# Predicted effects of binder mutations against protein GrpE

The target is protein GrpE from the Parcubacteria group; the sequence used may be one domain of it. The binder is a 77-residue minibinder.

Target sequence: MPDEESIENEVIEEEGLVDKLKKLRENLKACEKEKGEYLAGWQRAKADFINARKDEEKARAEFVKFAAEKVLREMLAVADSLEIAGDKHIYAQLREILKRDGVEPIEARGAKFDPLYHEALEQVEVSEKEKDGAVLEELQKGYTIYNRVLRPSKVKVGHYEIQINE

Starting binder sequence: GIEELKKYVREALSELKEELGEEYSPYIDAYEKYLELFFEIYEVLRKSGKGLSFEAFAKLVKKNLKEVIEELREMAQ

Modelled complex:
């Protein structure tokens, strides 16, 4: 029969093993918590990087607009003189150069007025209801650059008003 | 003349690339593309006889260059 001292030693050894298991579980739990904190930190840093990259792309687009817009507007004012004078050959050369770099005229005549693309300088009374809000005449040609408005078309817009109350 | 203006602009932008570093080279390259467009438009307008004088064009380009350089320096800070 095992004596009390032998039984007591086995109990102490089991308690030592239980204590070691408890420490391992606590260490594992702490490790899992730390892993979760690093993962969350990494996900946050990734989101910040993506947002910063988007902001940089927007800044580059705004820079391109800033750099080109003022000079192109000045040169397009001279191009208006070519169009008015009817120098079709030279105007066609200009259109080809502009097209290569994404600068396109706005086709305003006959379109519905859109304040993003058109600037109404005059309203003209019309007798036809379907011409209400329509661009009747282009006074200055507008242009886009890569689908952004470089300058709006200056236009006359139709206005239909009911003229008779009986 | 026009070749002297192109040299002036090219040298100014080359110096700016060295000043601001590789991070801003794509912005400067994009601006150089638009300068090429400006020069092409000027040549067409000059041939028309109704266009911009060289002095007016050069002033426009130099003013624009100064503004672009200032903008890029501000972005780099």
């Amino acid at each position: 029969m095992p004596d009390e001292e032998s039984i007591e030693n086995e109990v102490i050894e089991e308690e030592g093993l239980v204590d070691k298991l408890k420490k391992l579980r606590e260490n594992l739990k702490a490790c899992e918590k730390e892993k979760g904190e690093y993962l969350a930190g990494w996900q946050r840093a990734k989101a910040d990087f993506i947002n910063a990259r988007k902001d940089e792309e927007k800044a580059r687009a705004e820079f391109v607009k800033f750099a080109a817009e003022k000079v192109l507007r000045e040169m397009l004012a001279v191009a208006d003189s070519l169009e008015i004078a009817g120098d079709k050959h030279i105007y066609a050369q200009l259109r080809e150069i502009l097209k290569r770099d994404g600068v396109e005229p706005i086709e305003a005549r006959g379109a519905k007025f859109d304040p993003l693309y058109h600037e109404a300088l005059e309203q003209v009374e019309v007798s036809e209801k379907e011409k209400d809000g329509a661009v009747l005449e282009e006074l200055q040609k507008g242009y886009t650059i890569y689908n952004r408005v470089l300058r709006p078309s200056k236009v006359k817009v139709g206005h239909y008003e009911i003229q008779i109350n009986e | 003349g026009i070749e002297e203006l192109k040299k002036y602009v090219r040298e100014a932008l080359s110096e700016l690339k060295e000043e601001l570093g590789e991070e801003y080279s794509p912005y400067i390259d994009a601006y150089e593309k638009y300068l090429e467009l400006f020069f092409e438009i000027y040549e067409v307008l000059r041939k028309s006889g109704k266009g911009l004088s060289f002095e007016a064009f050069a002033k426009l380009v130099k003013k624009n260059l100064k503004e672009v350089i200032e903008e890029l320096r501000e972005m780099a800070q």

All structures and outcomes below were computed by a structural model, not measured, so the effects described are plausible but unverified.

## 1. L37K

The first mutant carried the L37K replacement in helix 2 of the starting design, which was the best design so far. It scored below that design, which was kept. Binder L37 had rested against target I97 and D101, on two helices. K37 kept its contact with D101 and added a salt bridge to it, but lost I97. A likely reason is that a charged side chain is a poor substitute for leucine beside a hydrophobic residue, and the new salt bridge did not make up for this in the prediction.

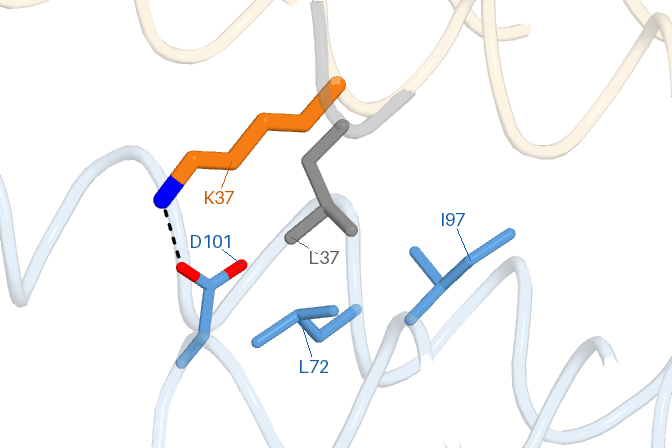
Close-up of L37K, with the old side chain in gray, the new one in orange and target residues L72, I97 and D101 in blue. Only one of the repeated predictions is pictured each time, with dashes for its possible hydrogen bonds; only those that persist from model to model count as bonds in the text.

## 2. L60R

L60R replaced a leucine in binder helix 3, again in the starting design. The mutant was a poorer predicted binder, and the starting design remained the best. L60 had touched target V71 and the carbon chain of E74. R60 formed a salt bridge with E74 but no longer met V71, and binder F38 lost its contacts with target A68 and L72. As with L37K, a well-matched charge pair came at the price of nonpolar contact, which probably explains the loss.

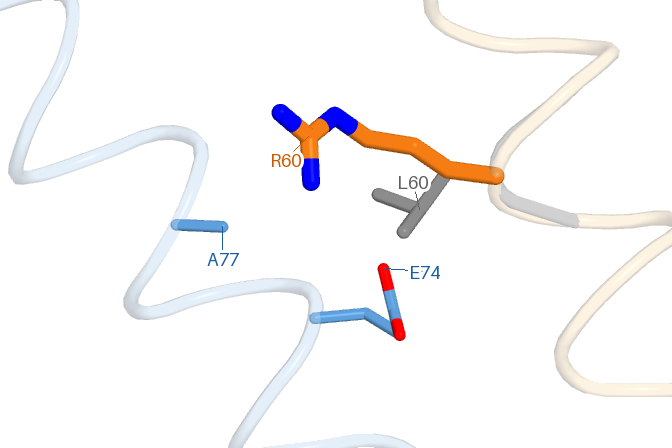
Close-up of L60R, with the old binder laid onto the new pose and target residues E74 and A77 drawn.

## 3. I41K

The I41K replacement was made in the middle of binder helix 2, in the starting design. The calculation strongly disfavored it, and the starting design was carried forward. I41 had been in contact with three hydrophobic target residues, M75, L94 and L98. For K41 the model gave no placement that could be trusted, so its new contacts cannot be described. Putting a positive charge into such a greasy pocket is the probable cause.

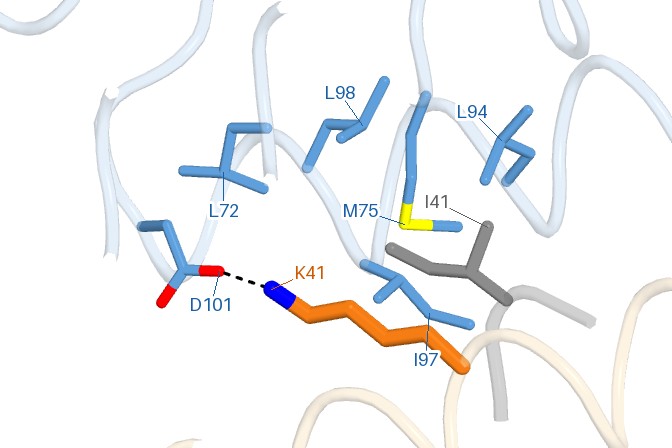
Close-up of I41K, with target residues L72, M75, L94, I97, L98 and D101 drawn.

## 4. S48D

S48D introduced an acidic residue near the end of binder helix 2 in the starting design. By the model, this mutant was less likely to bind, and the starting design stayed the best. S48 had sat against target I90, a hydrophobic residue. The pose of D48 was too uncertain to read in detail. The small, neutral serine may simply tolerate this neighbor better than a charged aspartate does.

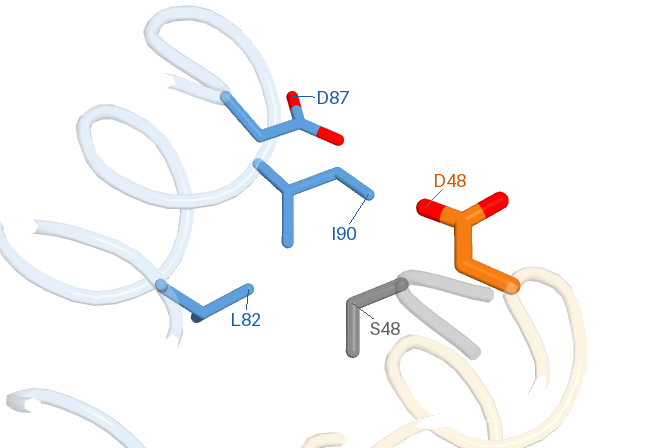
Close-up of S48D, with target residues L82, D87 and I90 drawn.

## 5. Y34I

In Y34I, a tyrosine of binder helix 2 gave way to isoleucine in the starting design. The mutant scored above it and became the best design so far. Y34 had touched target V64, A68 and I145. I34 kept V64 and A68 but gave up I145, and binder E71 lost its contact with target F63. The contact list therefore shrank while the prediction improved, so contacts alone do not explain the gain. One possibility is that a compact, wholly nonpolar side chain suits V64 and A68 better than a large one with a polar hydroxyl.

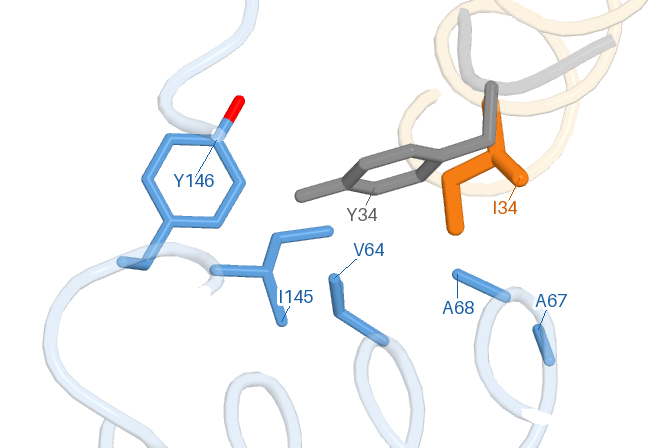
Close-up of Y34I, with target residues V64, A67, A68, I145 and Y146 drawn.

## 6. E71Y

The E71Y replacement, in binder helix 3, was made in the design carrying Y34I. The outcome was essentially unchanged, and the Y34I design was kept. E71 had lain against target F66; Y71 reached both F66 and F63. An aromatic ring is a natural partner for two phenylalanines, yet the extra contact brought no clear predicted benefit. The contacts do not show what offset it.

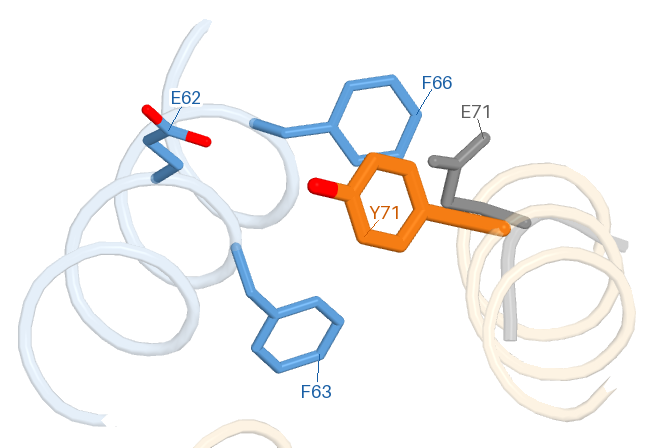
Close-up of E71Y, with target residues E62, F63 and F66 drawn.

## 7. E67I

E67I exchanged a glutamate of binder helix 3 for isoleucine, also in the Y34I design. The mutant was level with the best design so far, which was not replaced. In that design E67 had only slight contact with target F66 and K70. I67 settled more firmly against F66 but gave up any chance of pairing its charge with K70. These two effects may roughly cancel, which would fit the flat result.

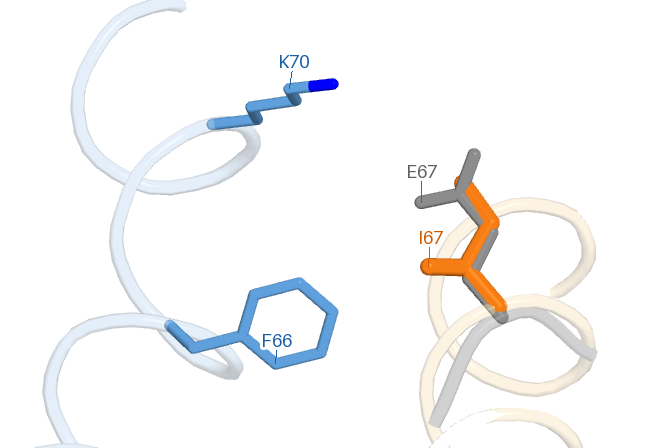
Close-up of E67I, with target residues F66 and K70 drawn.

## 8. L37M

L37M returned to position 37 of binder helix 2, this time in the Y34I design. The modelled interface improved, and the mutant with Y34I/L37M became the best design so far. Both the old leucine and the new methionine touched target L72 and D101. Elsewhere, binder F38 lost M75 and binder L52 lost V78, so the contacts do not account for the gain. Methionine is unbranched at its tip and flexible, which may let it fit this mostly nonpolar site more easily; unlike the lysine tried earlier, it brings no charge.

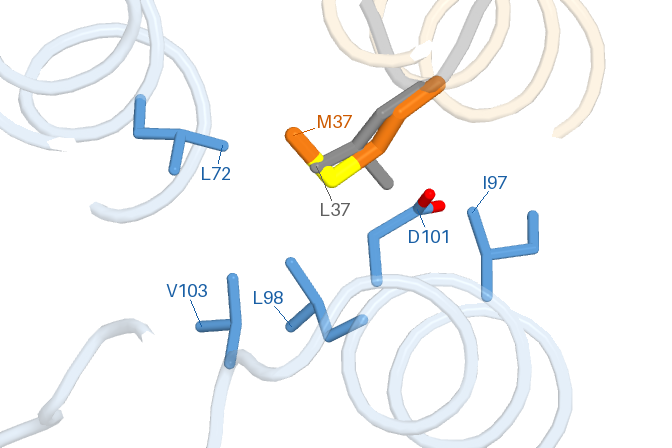
Close-up of L37M, with target residues L72, I97, L98, D101 and V103 drawn.

## 9. I41A/L45I

This mutant combined two replacements one helical turn apart in binder helix 2, I41A/L45I, in the Y34I/L37M design. It was favored by the calculation and became the best design so far. I41 had touched target M75 and L94, while A41 kept only M75. L45 had met V78 alone, whereas I45 reached M75, V78 and L94. Nearby, M37 gained L98, F38 gained M75 and V44 gained I97. The smaller alanine may have left room for its neighbors to settle closer, but the two replacements were never separated, so neither can be credited alone.

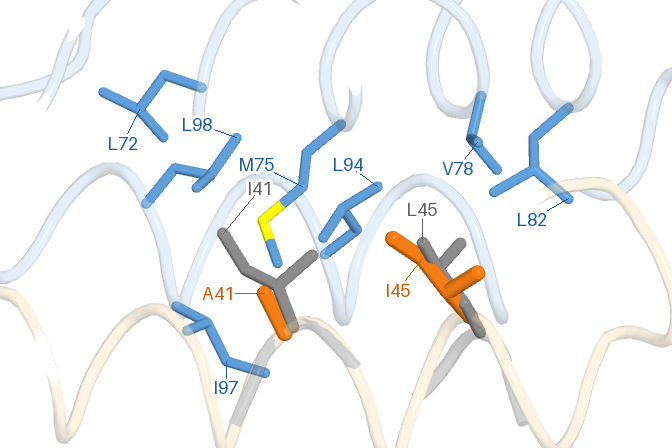
Close-up of I41A/L45I, with target residues L72, M75, V78, L82, L94, I97 and L98 drawn.

## 10. E71D

E71D shortened an acidic side chain in binder helix 3 of the design carrying Y34I/L37M/I41A/L45I. The mutant scored far below that design, which was retained. E71 had rested against target F66, but D71 made only marginal contact with F63 and F66. At a distance, binder Y27 lost its hydrogen bond to target E56 and A30 gained contact with R60. The charge was the same, so the shorter reach is the likelier culprit; the longer tyrosine tried here earlier had been tolerated. Even so, so large a drop is more than the local change readily explains.

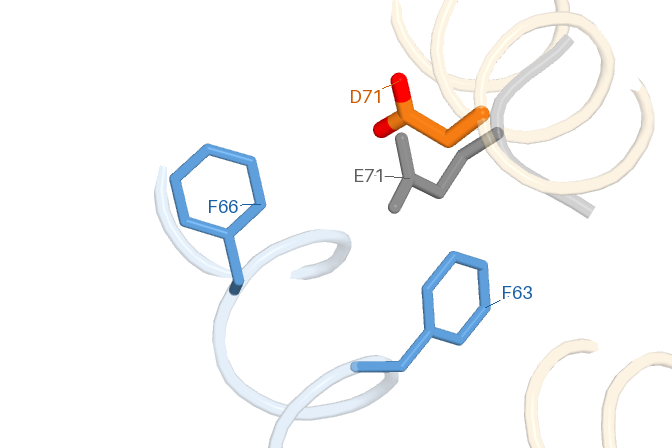
Close-up of E71D, with target residues F63 and F66 drawn.

## 11. F57H

The F57H replacement, in binder helix 3, was made in the same best design so far. By the model this mutant was much less likely to bind, and it was not carried forward. F57 had touched target M75; H57 held no steady contact with the target. Binder F38 also lost A68 and L72, and Y27 lost its hydrogen bond to E56. Histidine is smaller and more polar than phenylalanine, which probably makes it a weak partner for methionine.

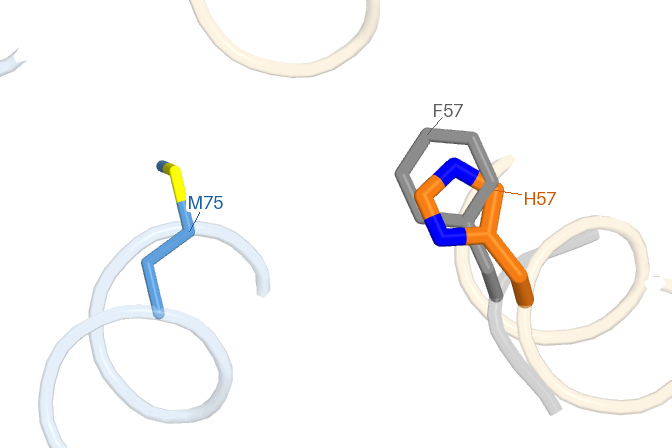
Close-up of F57H, with target residue M75 drawn.

## 12. N64F

N64F put an aromatic residue in place of an asparagine in binder helix 3, with the rest of the best design so far unchanged. The modelled interface deteriorated sharply, and the mutant was dropped. The side chain of N64 had hydrogen-bonded to the backbone of target A67 and touched V71. F64 lay against A67 and A68 instead and could not form that bond. Binder V68 lost F63 and A67, Y27 lost F63, and K63 came near the like-charged K70. The lost hydrogen bond and the greater bulk are both plausible causes.

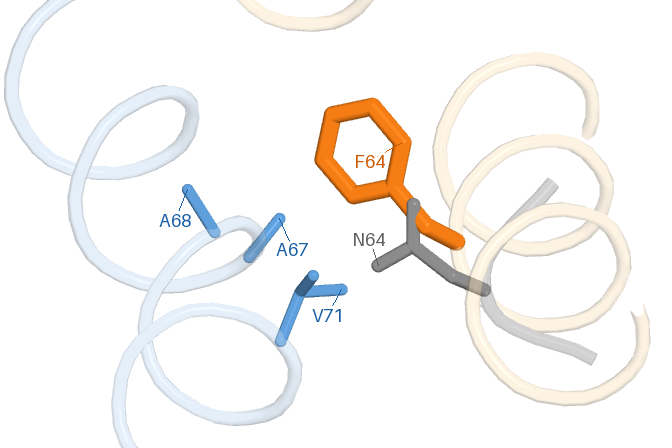
Close-up of N64F, with target residues A67, A68 and V71 drawn.

## 13. N64L

N64L tested leucine at the same position, in the same best design so far. It was a far poorer predicted binder, and the best design stood. The asparagine's hydrogen bond to the backbone of A67 was again out of reach, since leucine has no polar group to offer. The model did not place L64 with confidence, so nothing firm can be said about its contacts. With two quite different nonpolar side chains both faring badly, loss of the hydrogen bond is the simplest shared explanation.

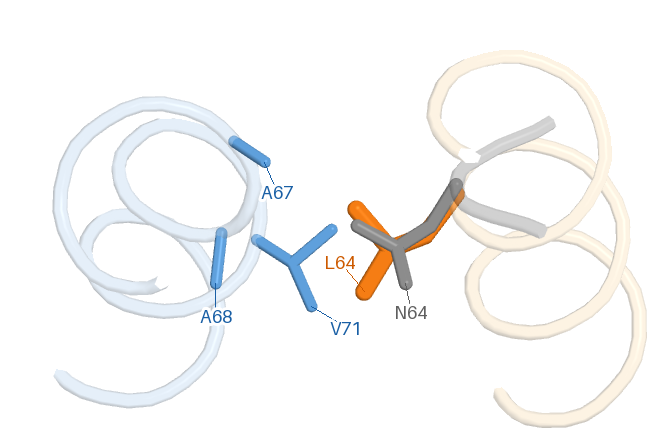
Close-up of N64L, with target residues A67, A68 and V71 drawn.

## 14. V44I/F57W

Here V44I in binder helix 2 was joined to F57W in helix 3, in the same best design so far. The pair was heavily disfavored by the calculation, and that design was kept. V44 had touched target Q93, L94 and I97; I44 lost L94. F57 had met M75, while W57 had no steady contact with the target. Losses also appeared at Y31, M37 and F38, alongside some new contacts. The result cannot be divided between the two replacements, though F57H had already shown position 57 to be sensitive. Tryptophan may be too large for the space phenylalanine occupied.

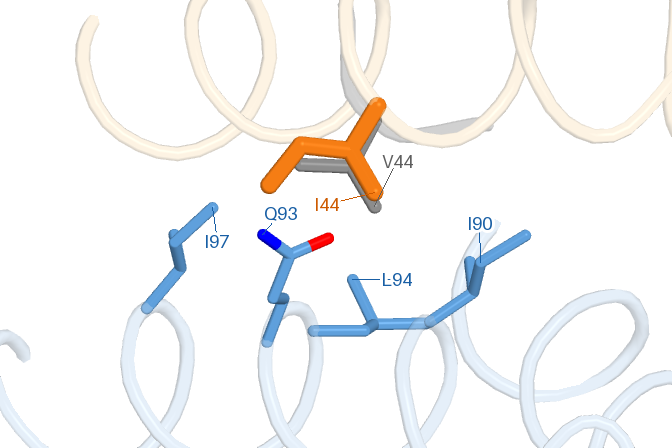
Close-up of V44I from this double mutant, with target residues I90, Q93, L94 and I97 drawn.

## 15. F38L/K50S

This mutant paired F38L in binder helix 2 with K50S in the loop that follows, in the same best design so far. It scored far below that design and was set aside. F38 had touched target A68, V71, L72 and M75; L38 kept all but A68. K50 had made only faint contact with V78, L82, A85 and D87, and S50 kept just the first two. Y27 also lost its hydrogen bond to E56. Leucine's smaller, non-aromatic side chain may fill the site less well, but the share owed to K50S is unknown.

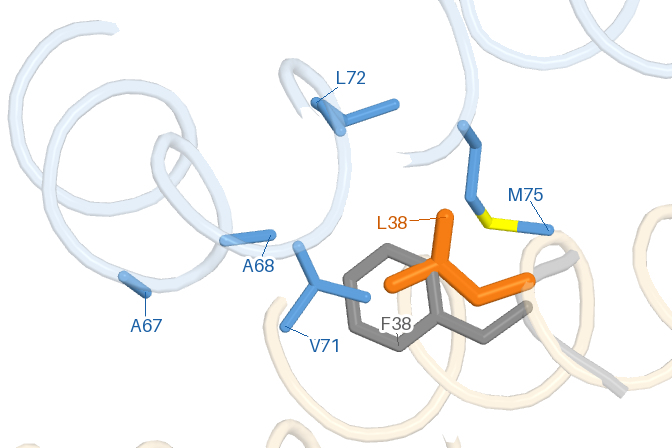
Close-up of F38L from this double mutant, with target residues A67, A68, V71, L72 and M75 drawn.

## 16. F38W

F38W tried a larger aromatic residue at position 38, in the same best design so far. The mutant was a much poorer predicted binder and did not replace it. W38 kept A68, V71 and M75 and gained A67, but lost L72, and binder V44 lost L94. The number of contacts at position 38 was unchanged, so the count does not explain the drop. The extra bulk of tryptophan probably disturbed the fit.

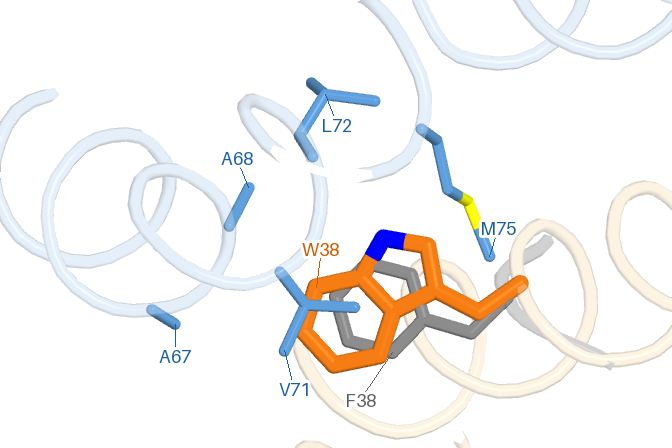
Close-up of F38W, with target residues A67, A68, V71, L72 and M75 drawn.

## Overall best design

The overall best was the design carrying Y34I/L37M/I41A/L45I, which scored far above the starting design.

Final binder sequence: GIEELKKYVREALSELKEELGEEYSPYIDAYEKILEMFFEAYEVIRKSGKGLSFEAFAKLVKKNLKEVIEELREMAQ

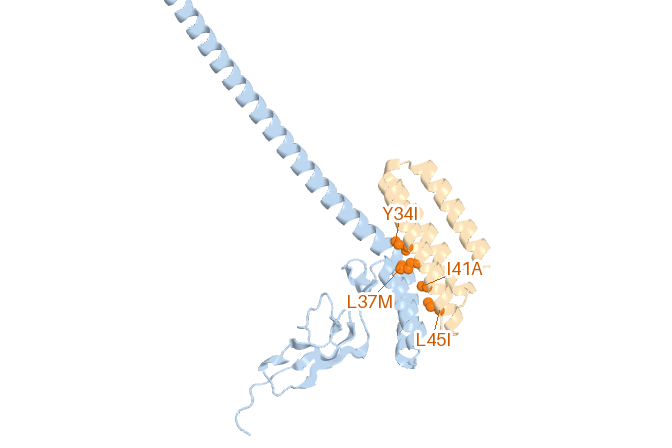
The whole final complex, with the target in pale blue, the binder in pale orange and the side chains that differ from the start shown as orange spheres.

## What this target wants from a binder

The predictions favor a nonpolar strip along binder helix 2, facing target residues such as V64, A68, L72, M75, L94 and I97. At position 34, isoleucine was preferred to tyrosine. At position 37, methionine was preferred to leucine, and lysine fared worse than leucine despite its salt bridge. Position 38 favors phenylalanine: tryptophan was much worse, and so was leucine, though leucine was tested only with K50S. Position 41 should not carry a lysine; alanine there worked together with isoleucine at 45, as a pair whose parts were not tested separately. At position 48, serine was preferred to aspartate.

Helix 3 appears to need a more varied set of side chains. Position 57 favors phenylalanine against M75, with histidine much worse and tryptophan unfavorable in a double mutant. Position 60 favors leucine over arginine. Position 64 favors asparagine, whose side chain bonds to the backbone of A67; neither phenylalanine nor leucine could replace it. Position 67 accepted glutamate or isoleucine about equally. Position 71 accepted glutamate or tyrosine, but not the shorter aspartate.

The broadest caution concerns charge. Lysine at 37 and arginine at 60 each gained a salt bridge, yet each lost nonpolar contact and scored lower. The predictions therefore favor keeping charges at the rim, as with E40 beside target R100 and E67 beside K70 in the final design, and leaving the nonpolar strip uncharged. Contact counts are a weak guide: two of the improvements came with fewer listed contacts, so size and fit deserve as much attention.